# Designing a minibinder against superoxide dismutase

Target, superoxide dismutase: MSFRLPKLPYAYDALEPYCDEATVRLHHDVHHKSYVDGLNKVEEQLAKAREEGNFALIKHWEHELAFHGSGHLLHTLFWENMRPGGGGTAQGILAERINKDFGSFEDFKKHFTAAAVAVEGSGWTLLVWSPFFKQLEILQAENHQNLAQWGVIPLLTIDVWEHAYYLNYQNRRAEWVEAWWNLVNWEDVLIRFGDVMGLKDVK

Starting binder: SLLAIYLRLARELRDAFDRSDGDDDESDDERNERMRRILERLLERYARDPDVPPGYIKFLYREIKKSFFNN

Predicted starting complex, target first:
């Protein structure tokens, strides 16, 4: 049994005009697929290394594990965090917590936007729940596996790798981030926040 | 880390699923139900572990289903 590429939760053109069909098709079917395939390969190679007692390439395989594993997880969230007819603002208990931890939804949005634009090279910006500090935080990831994985639970992710936006926006990452706010599936983020709070039937 | 726990759970699910016998003509729904029963048993164990934050359980359930269930 192997990791699978999750089905896209909408048609390839459903995120138009904010994220074009060609980008969604390549991003899901090629890039996310490659993280799934890389993850399955690493799992096979690590199992073989343990069986044979041969760790000569262990640095390579451990790097590949983190890169492809994180890439797969983050892209799975990324697709679910967006929907046709998305956008607006956080609601319910999520909105209340955003107000508490960031001051207001507007202040949160400015902070998250600035963090996403400021990612050094390829990476992500995430709204996470920290079970340790019991609060929301905004974190960045470099590539997929660096900076953001230490004990936090991601709720909302934006991919700012150029492959996510280059056809419509080229080098204009800030325009991608502004467009992306129209795609956010706040119902998904609220459900995920309810899950980390141990709540049932979040509305 | 959350990635490490996710990968451990995925390996445990794979091992238990591959050891369980499914019918050769098992439908996608039947396969998913067999896998779901195994996954829920594994997650019950994780939920009783005081070192696993409660928010991880539902995250892991959702992400494993996306990674392994047939649609």

All structures and binding outcomes here are in silico predictions, ranked by a model's score for the interface rather than measured.

## 1. F68→H, F69→R

Binder F68, in helix 3, rests against target M1, S2 and F3, while F69, in the following loop, only grazes target R4. The design is far inferior by the score to the starting binder, which remains the incumbent. The model cannot place it with confidence. Histidine may be too polar to cover M1 and F3, and arginine could be repelled by R4.

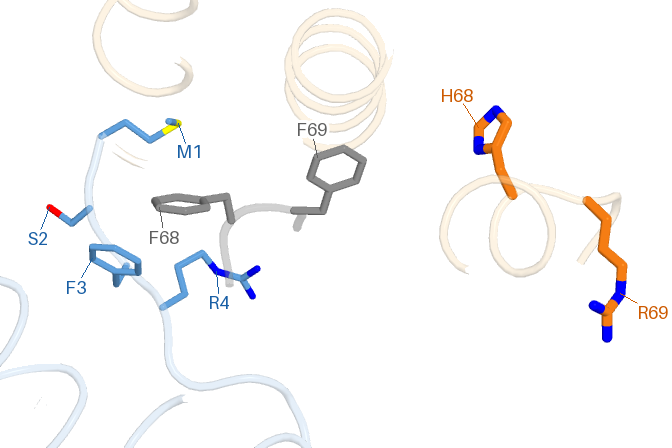
F68→H and F69→R laid onto the earlier pose near target M1, S2, F3 and R4, with old side chains gray, new ones orange and target residues blue. In every panel, a dashed line is a polar contact in that particular model; only those that persist from model to model count as bonds in the text.

## 2. L3→E, F59→K, F69→R

In helix 1, L3 lies against target G69. F59, in helix 3, sits on target L77, I153 and P154, and F69 brushes target R4. By the score, the result is far inferior, and no reliable pose emerges. All three changes trade a nonpolar side chain for a charge, which is probably costly wherever the site is shielded from water.

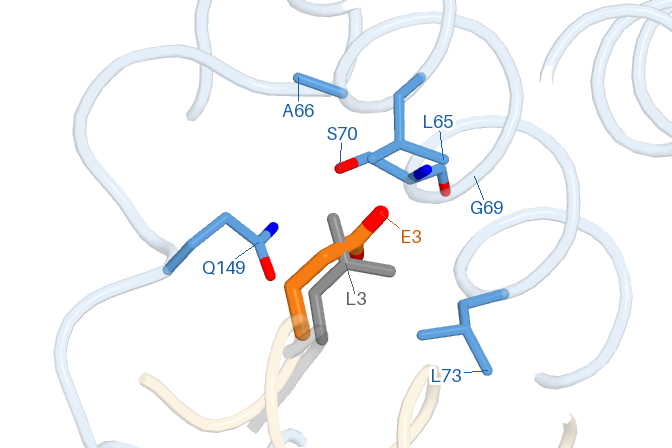
L3→E laid onto the earlier pose, among target L65, A66, G69, S70, L73 and Q149.

## 3. R62→E, F68→Y

R62, in helix 3, forms a salt bridge with target D195, though it also lies near the positive target R192. F68 covers the target's first three residues. The score marks this design as inferior. Y68 keeps the same partners, but E62 finds no lasting contact, and binder K66 now sits close to the like-charged R192. The lost salt bridge is a plausible cause, although the tyrosine hydroxyl may contribute.

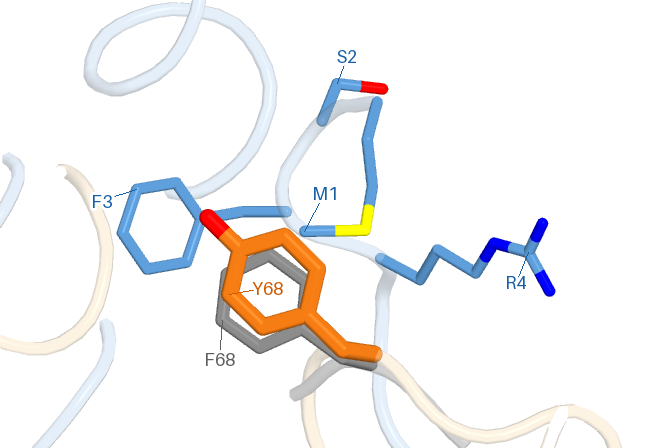
F68→Y beside target M1, S2, F3 and R4.

## 4. R11→M, F17→L, R62→A

Two helix 1 residues change: R11, which pairs with target E43, and F17, which leans on target M1. The third, R62, pairs with target D195. This combination is far inferior to the incumbent by the score. M11 merely skims target R50, L17 hardly reaches M1, and A62 has no stable partner. Binder M35, in helix 2, also loses M1. New packing between binder L2 and target I153 seems a poor return for two salt bridges and much of the enclosure around M1.

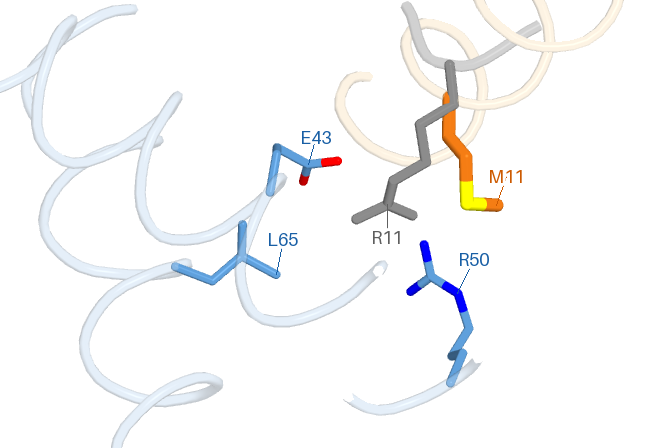
R11→M with target E43, R50 and L65.

## 5. F59→D, F69→K

F59 occupies the nonpolar patch of target L77, I153 and P154, whereas F69 makes only glancing contact with target R4. The design comes out far inferior by the score, with no dependable placement. Aspartate is short and strongly hydrated, so it probably suits that patch badly. As in design 2, however, position 69 turns positive at the same time, so the effects cannot be separated.

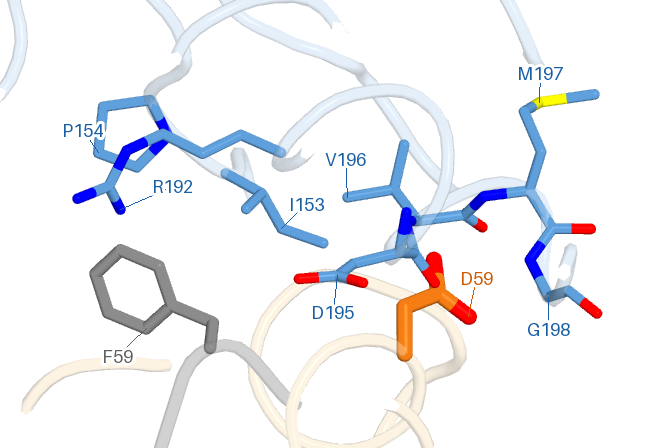
F59→D laid onto the earlier pose, near target I153, P154, R192, D195 and V196.

## 6. R31→I, R62→E, F69→L

R31, in helix 2, just reaches target M1, and F69 just reaches target R4. R62 holds its salt bridge to target D195. Judged by the score, the design is inferior. None of the new side chains keeps a consistent contact, and binder K66 again approaches target R192. Designs 3 and 6 share R62→E and a setback of similar size, which suggests that arginine is useful here.

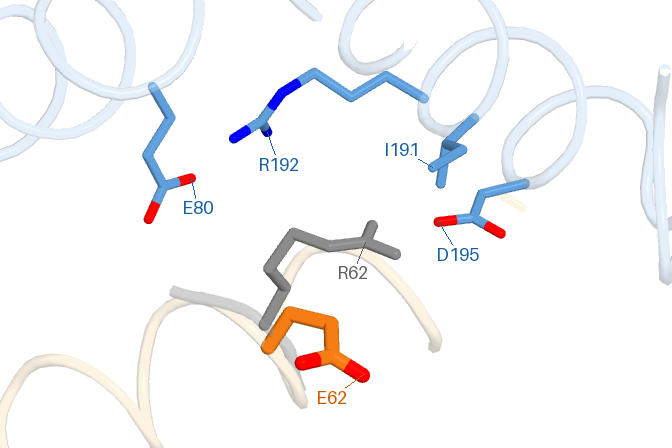
R62→E among target E80, I191, R192 and D195.

## 7. L2→M, P53→E, F68→L

L2, at the start of helix 1, lightly touches target Q149, V152, I153 and P154. P53, in the loop before helix 3, rests on target P131, and F68 lies over target M1, S2 and F3. The score puts this design far below the incumbent, and its pose is uncertain. Leucine may not replace the flat aromatic face at 68, while glutamate at 53 removes both a nonpolar ring and a restraint on the loop.

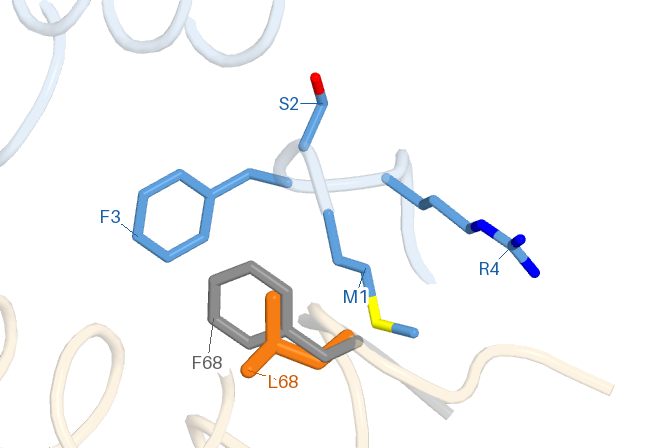
F68→L next to target M1, S2, F3 and R4.

## 8. D18→G, F59→Y

D18, in helix 1, has only a marginal contact with target M1. F59 spans target L77, I153 and P154. The pair is far inferior by the score. G18 makes no regular contact, and Y59 keeps I153 and P154 but not L77. Binder L2 gains target P154, while binder E63 loses target L73. The added hydroxyl may shift the ring within its patch, and glycine may also loosen helix 1.

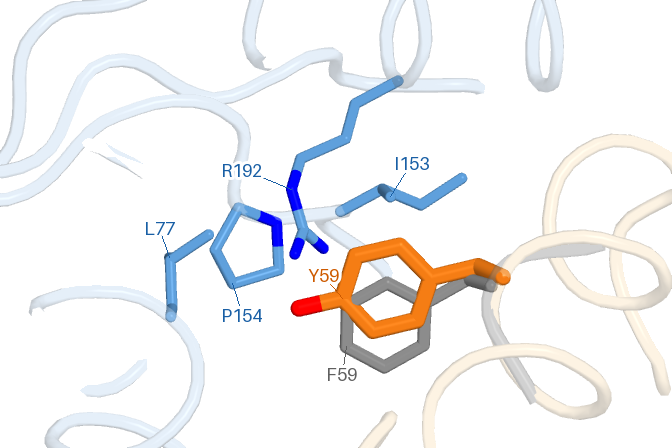
F59→Y with target L77, I153, P154 and R192.

## 9. A10→G, S67→L

A10, in helix 1, nestles against target F3. S67, in helix 3, hydrogen-bonds to target H72, and its backbone bonds to that of target R4. By the score this is a far inferior design, and the model settles on no trustworthy pose. Leucine lacks serine's hydroxyl and may crowd the backbone pairing. Glycine removes the methyl group facing F3 and generally destabilizes helices.

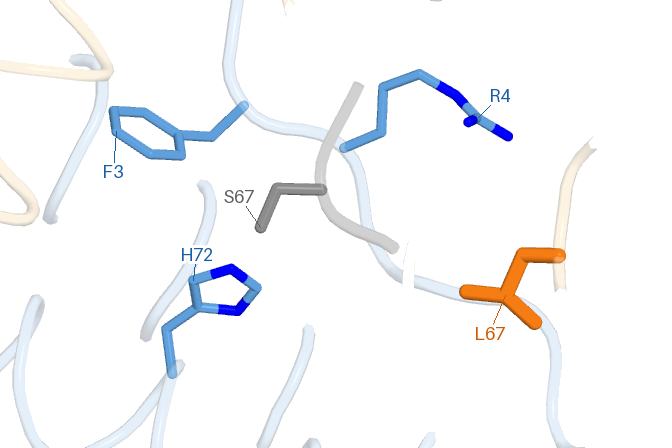
S67→L laid onto the earlier pose, beside target F3, R4 and H72.

## 10. L7→W, P53→A

L7, in helix 1, contacts target L39 and L65, and P53 contacts target P131. The incumbent stays, as the new design is inferior by the score. W7 keeps both partners and adds target F3 and G69, while A53 still meets P131. Binder L2 gains target I153 and S67 gains F3, but binder L3 loses G69. The extra contacts do not explain the decline, though the bulky indole may be displacing L3.

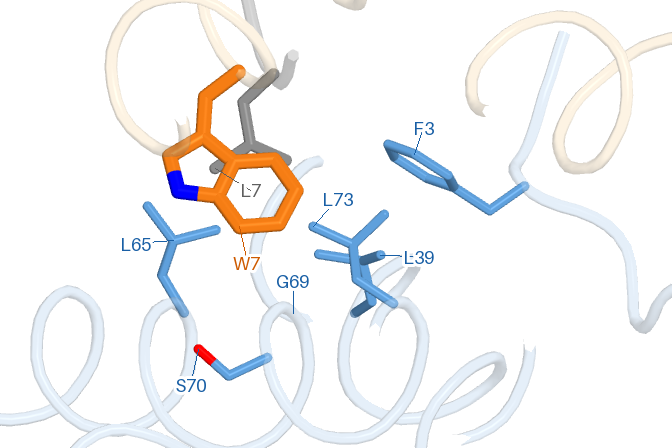
L7→W among target F3, L39, L65, G69, S70 and L73.

## 11. L2→G, D18→M

Both residues lie at the fringe of the interface, L2 near target Q149, V152, I153 and P154, and D18 near target M1. The design scores as far inferior. G2 grazes only target G151, M18 remains marginal at M1, and binder F59 loses target L77. These small differences hardly account for so large a drop. Perhaps L2 helps support the helix packing that positions F59.

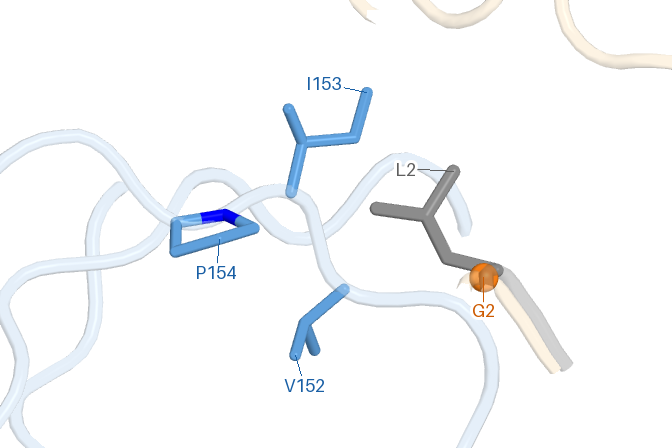
L2→G near target V152, I153 and P154.

## 12. G55→A, N71→Q

G55, early in helix 3, sits loosely beside target I153, D195 and V196. N71, the binder's last residue, brushes target K7. This design is superior by the score and becomes the incumbent, carrying both changes forward. A55 now presses on V196, while Q71 lies against target P6 and K7 and hydrogen-bonds to the K7 backbone. Each change adds one carbon, apparently enough to close a gap, and alanine should also steady the helix. Either or both could account for the gain.

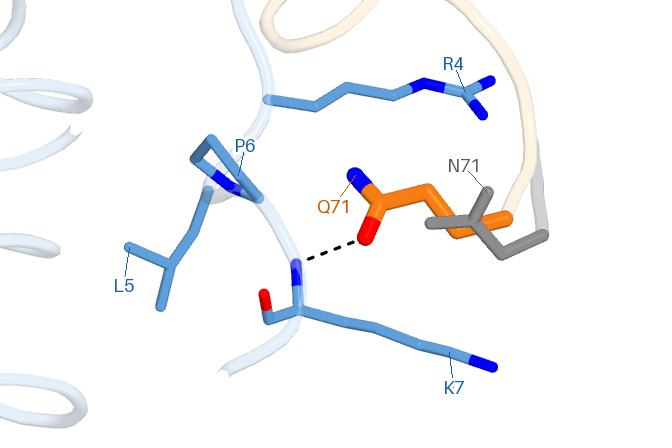
N71→Q alongside target R4, L5, P6 and K7.

## 13. Y6→F, E63→M

Y6, in helix 1, touches target F3 and L73. E63, in helix 3, also touches L73 and forms a salt bridge with target R192, but lies near the like-charged target E80. The score finds the design superior, so both changes enter the incumbent. F6 retains the tyrosine's partners, and M63 spreads across target L73, T76 and L77. Removing a hydroxyl and a carboxylate probably suits this largely nonpolar surface. Relief from E80 may also help offset the lost salt bridge.

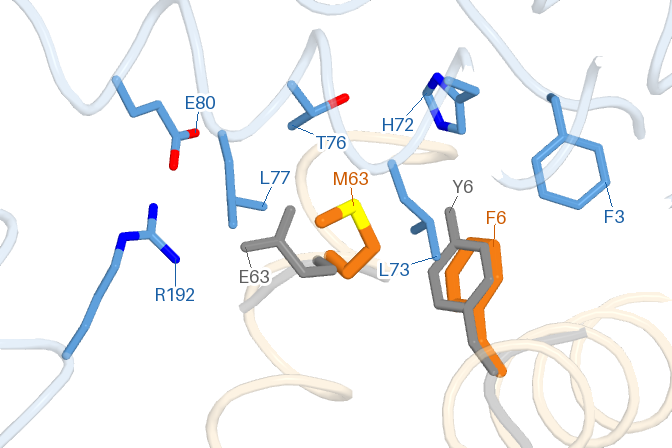
E63→M and Y6→F with target F3, H72, L73, T76, L77, E80 and R192.

## 14. D18→H, F68→Y

D18 sits at the edge of target M1, and F68 covers target M1, S2 and F3. Against the incumbent, the result is inferior by the score. Y68 preserves those contacts, H18 makes none that persist, and binder L13 loses M1. Tyrosine at 68 has now appeared in two inferior designs, hinting that its hydroxyl is unwelcome, although another change accompanies it each time.

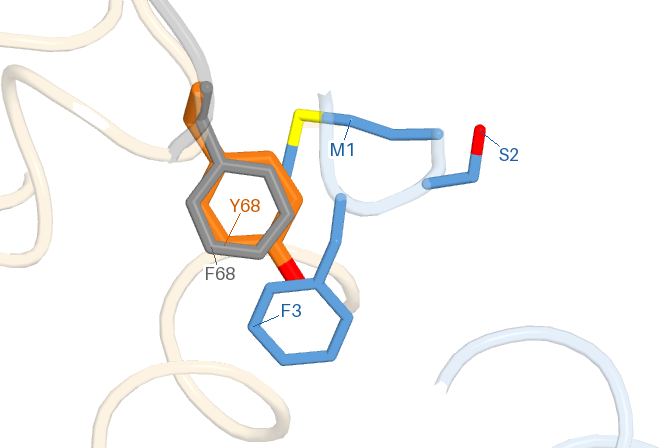
F68→Y against target M1, S2 and F3.

## 15. F6→L, K66→G

F6 lies between target F3 and L73. K66, in helix 3, runs along target P6, T76 and E80 and forms a salt bridge with E80. By the score, the design is far inferior. L6 only skims L73, and G66 scarcely meets target R4 and P6. Binder L7 picks up F3 and F59 picks up L73, but this seems not to make up for a missing ring, a missing salt bridge and a more flexible helix.

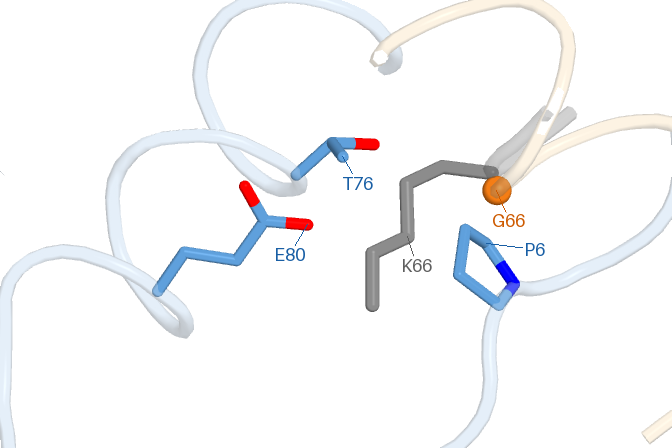
K66→G near target P6, T76 and E80.

## 16. L3→H, R11→K, F17→L

Along helix 1, L3 in the incumbent touches target A66 and G69, R11 pairs with target E43, and F17 rests on target M1. The design ranks as far inferior by the score. H3 keeps only G69, and K11, though still positive, loses E43 and just grazes target R50. L17 reaches M1, but binder M35 no longer does. Target L73 also passes from binder F6 to F59. As in design 4, changing R11 and F17 together costs the E43 bridge and the M35 contact, suggesting that arginine's reach, phenylalanine's bulk or both matter.

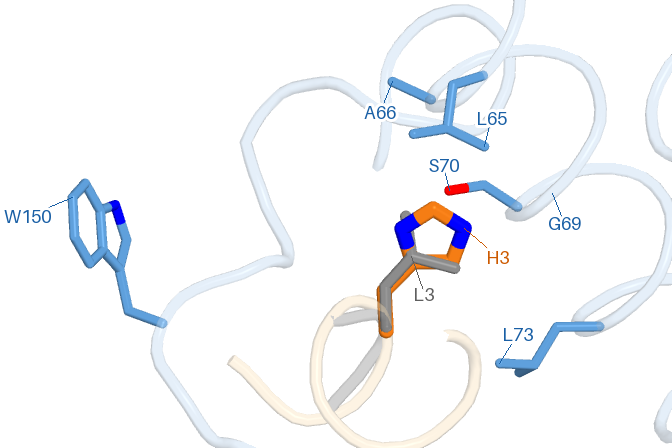
L3→H among target L65, A66, G69, S70, L73 and W150.

## 17. L13→F, K66→R, N70→V

L13, in helix 1, touches target M1. K66 lies along target P6 and T76 and pairs with target E80, while N70, in the terminal loop, hydrogen-bonds to target R4. The design is superior by the score, and all three changes pass into the incumbent. F13 and R66 keep their predecessors' partners, whereas V70 gives up the hydrogen bond and only brushes R4. Binder F59 takes over target L73 from F6, and binder R62 now packs against target R192. The larger side chains at 13 and 66 may fill their sites better, but the contacts single out no cause.

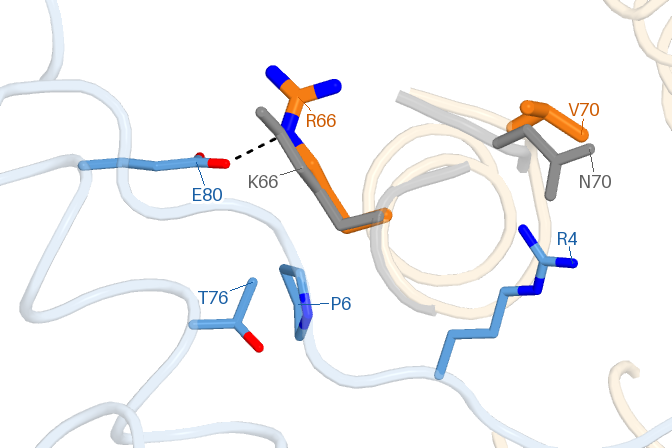
K66→R and N70→V with target R4, P6, T76 and E80.

## The resulting binder

The best design overall is design 17: SLLAIFLRLAREFRDAFDRSDGDDDESDDERNERMRRILERLLERYARDPDVPPAYIKFLYRMIKRSFFVQ

It carries Y6→F, L13→F, G55→A, E63→M, K66→R, N70→V and N71→Q. It is far superior to the starting binder by the score, and its interface is predicted with confidence.

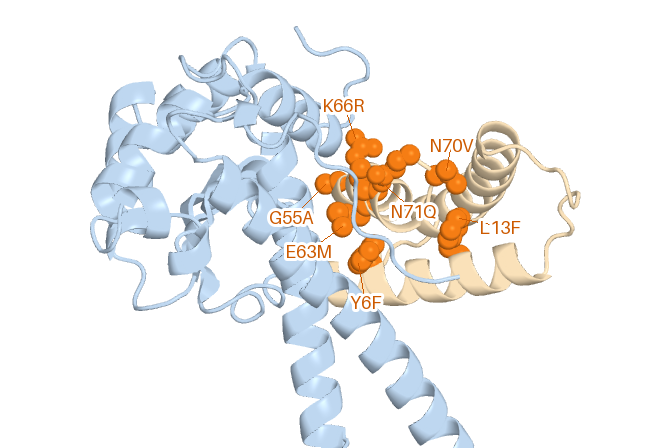
The whole final complex, with the target pale blue, the binder pale orange and side chains that differ from the start as orange spheres.

## What this target wants

The predictions favor a nonpolar enclosure for the target's N-terminus. Binder F13, F17, M35 and F68 surround target M1, while F6, A10 and F68 meet target F3. A small, polar S67 bonds to target H72 and the R4 backbone, and Q71 extends the contact to target P6 and K7.

They also favor nonpolar side chains over target L73, T76, L77, I153 and P154, supplied by binder F59 and M63. Nearby, binder Y56 packs against I153 and bonds to the target G151 backbone, A55 meets target V196, and P53 meets target P131. Binder leucines 3 and 7 suit target G69 and L65.

The target's acidic residues are best matched by long, positive side chains. Binder R11 and R14 pair with target E43, R66 with target E80, and R62, in the final model, with target E80 and D188.

Since changes always come in groups, the cautions are inferences. The predictions disfavor charge or a hydroxyl at binder position 59, replacing F68, removing the arginines at 11 and 62, shrinking F17, adding bulk at 7 or 67, and introducing glycine into the helices.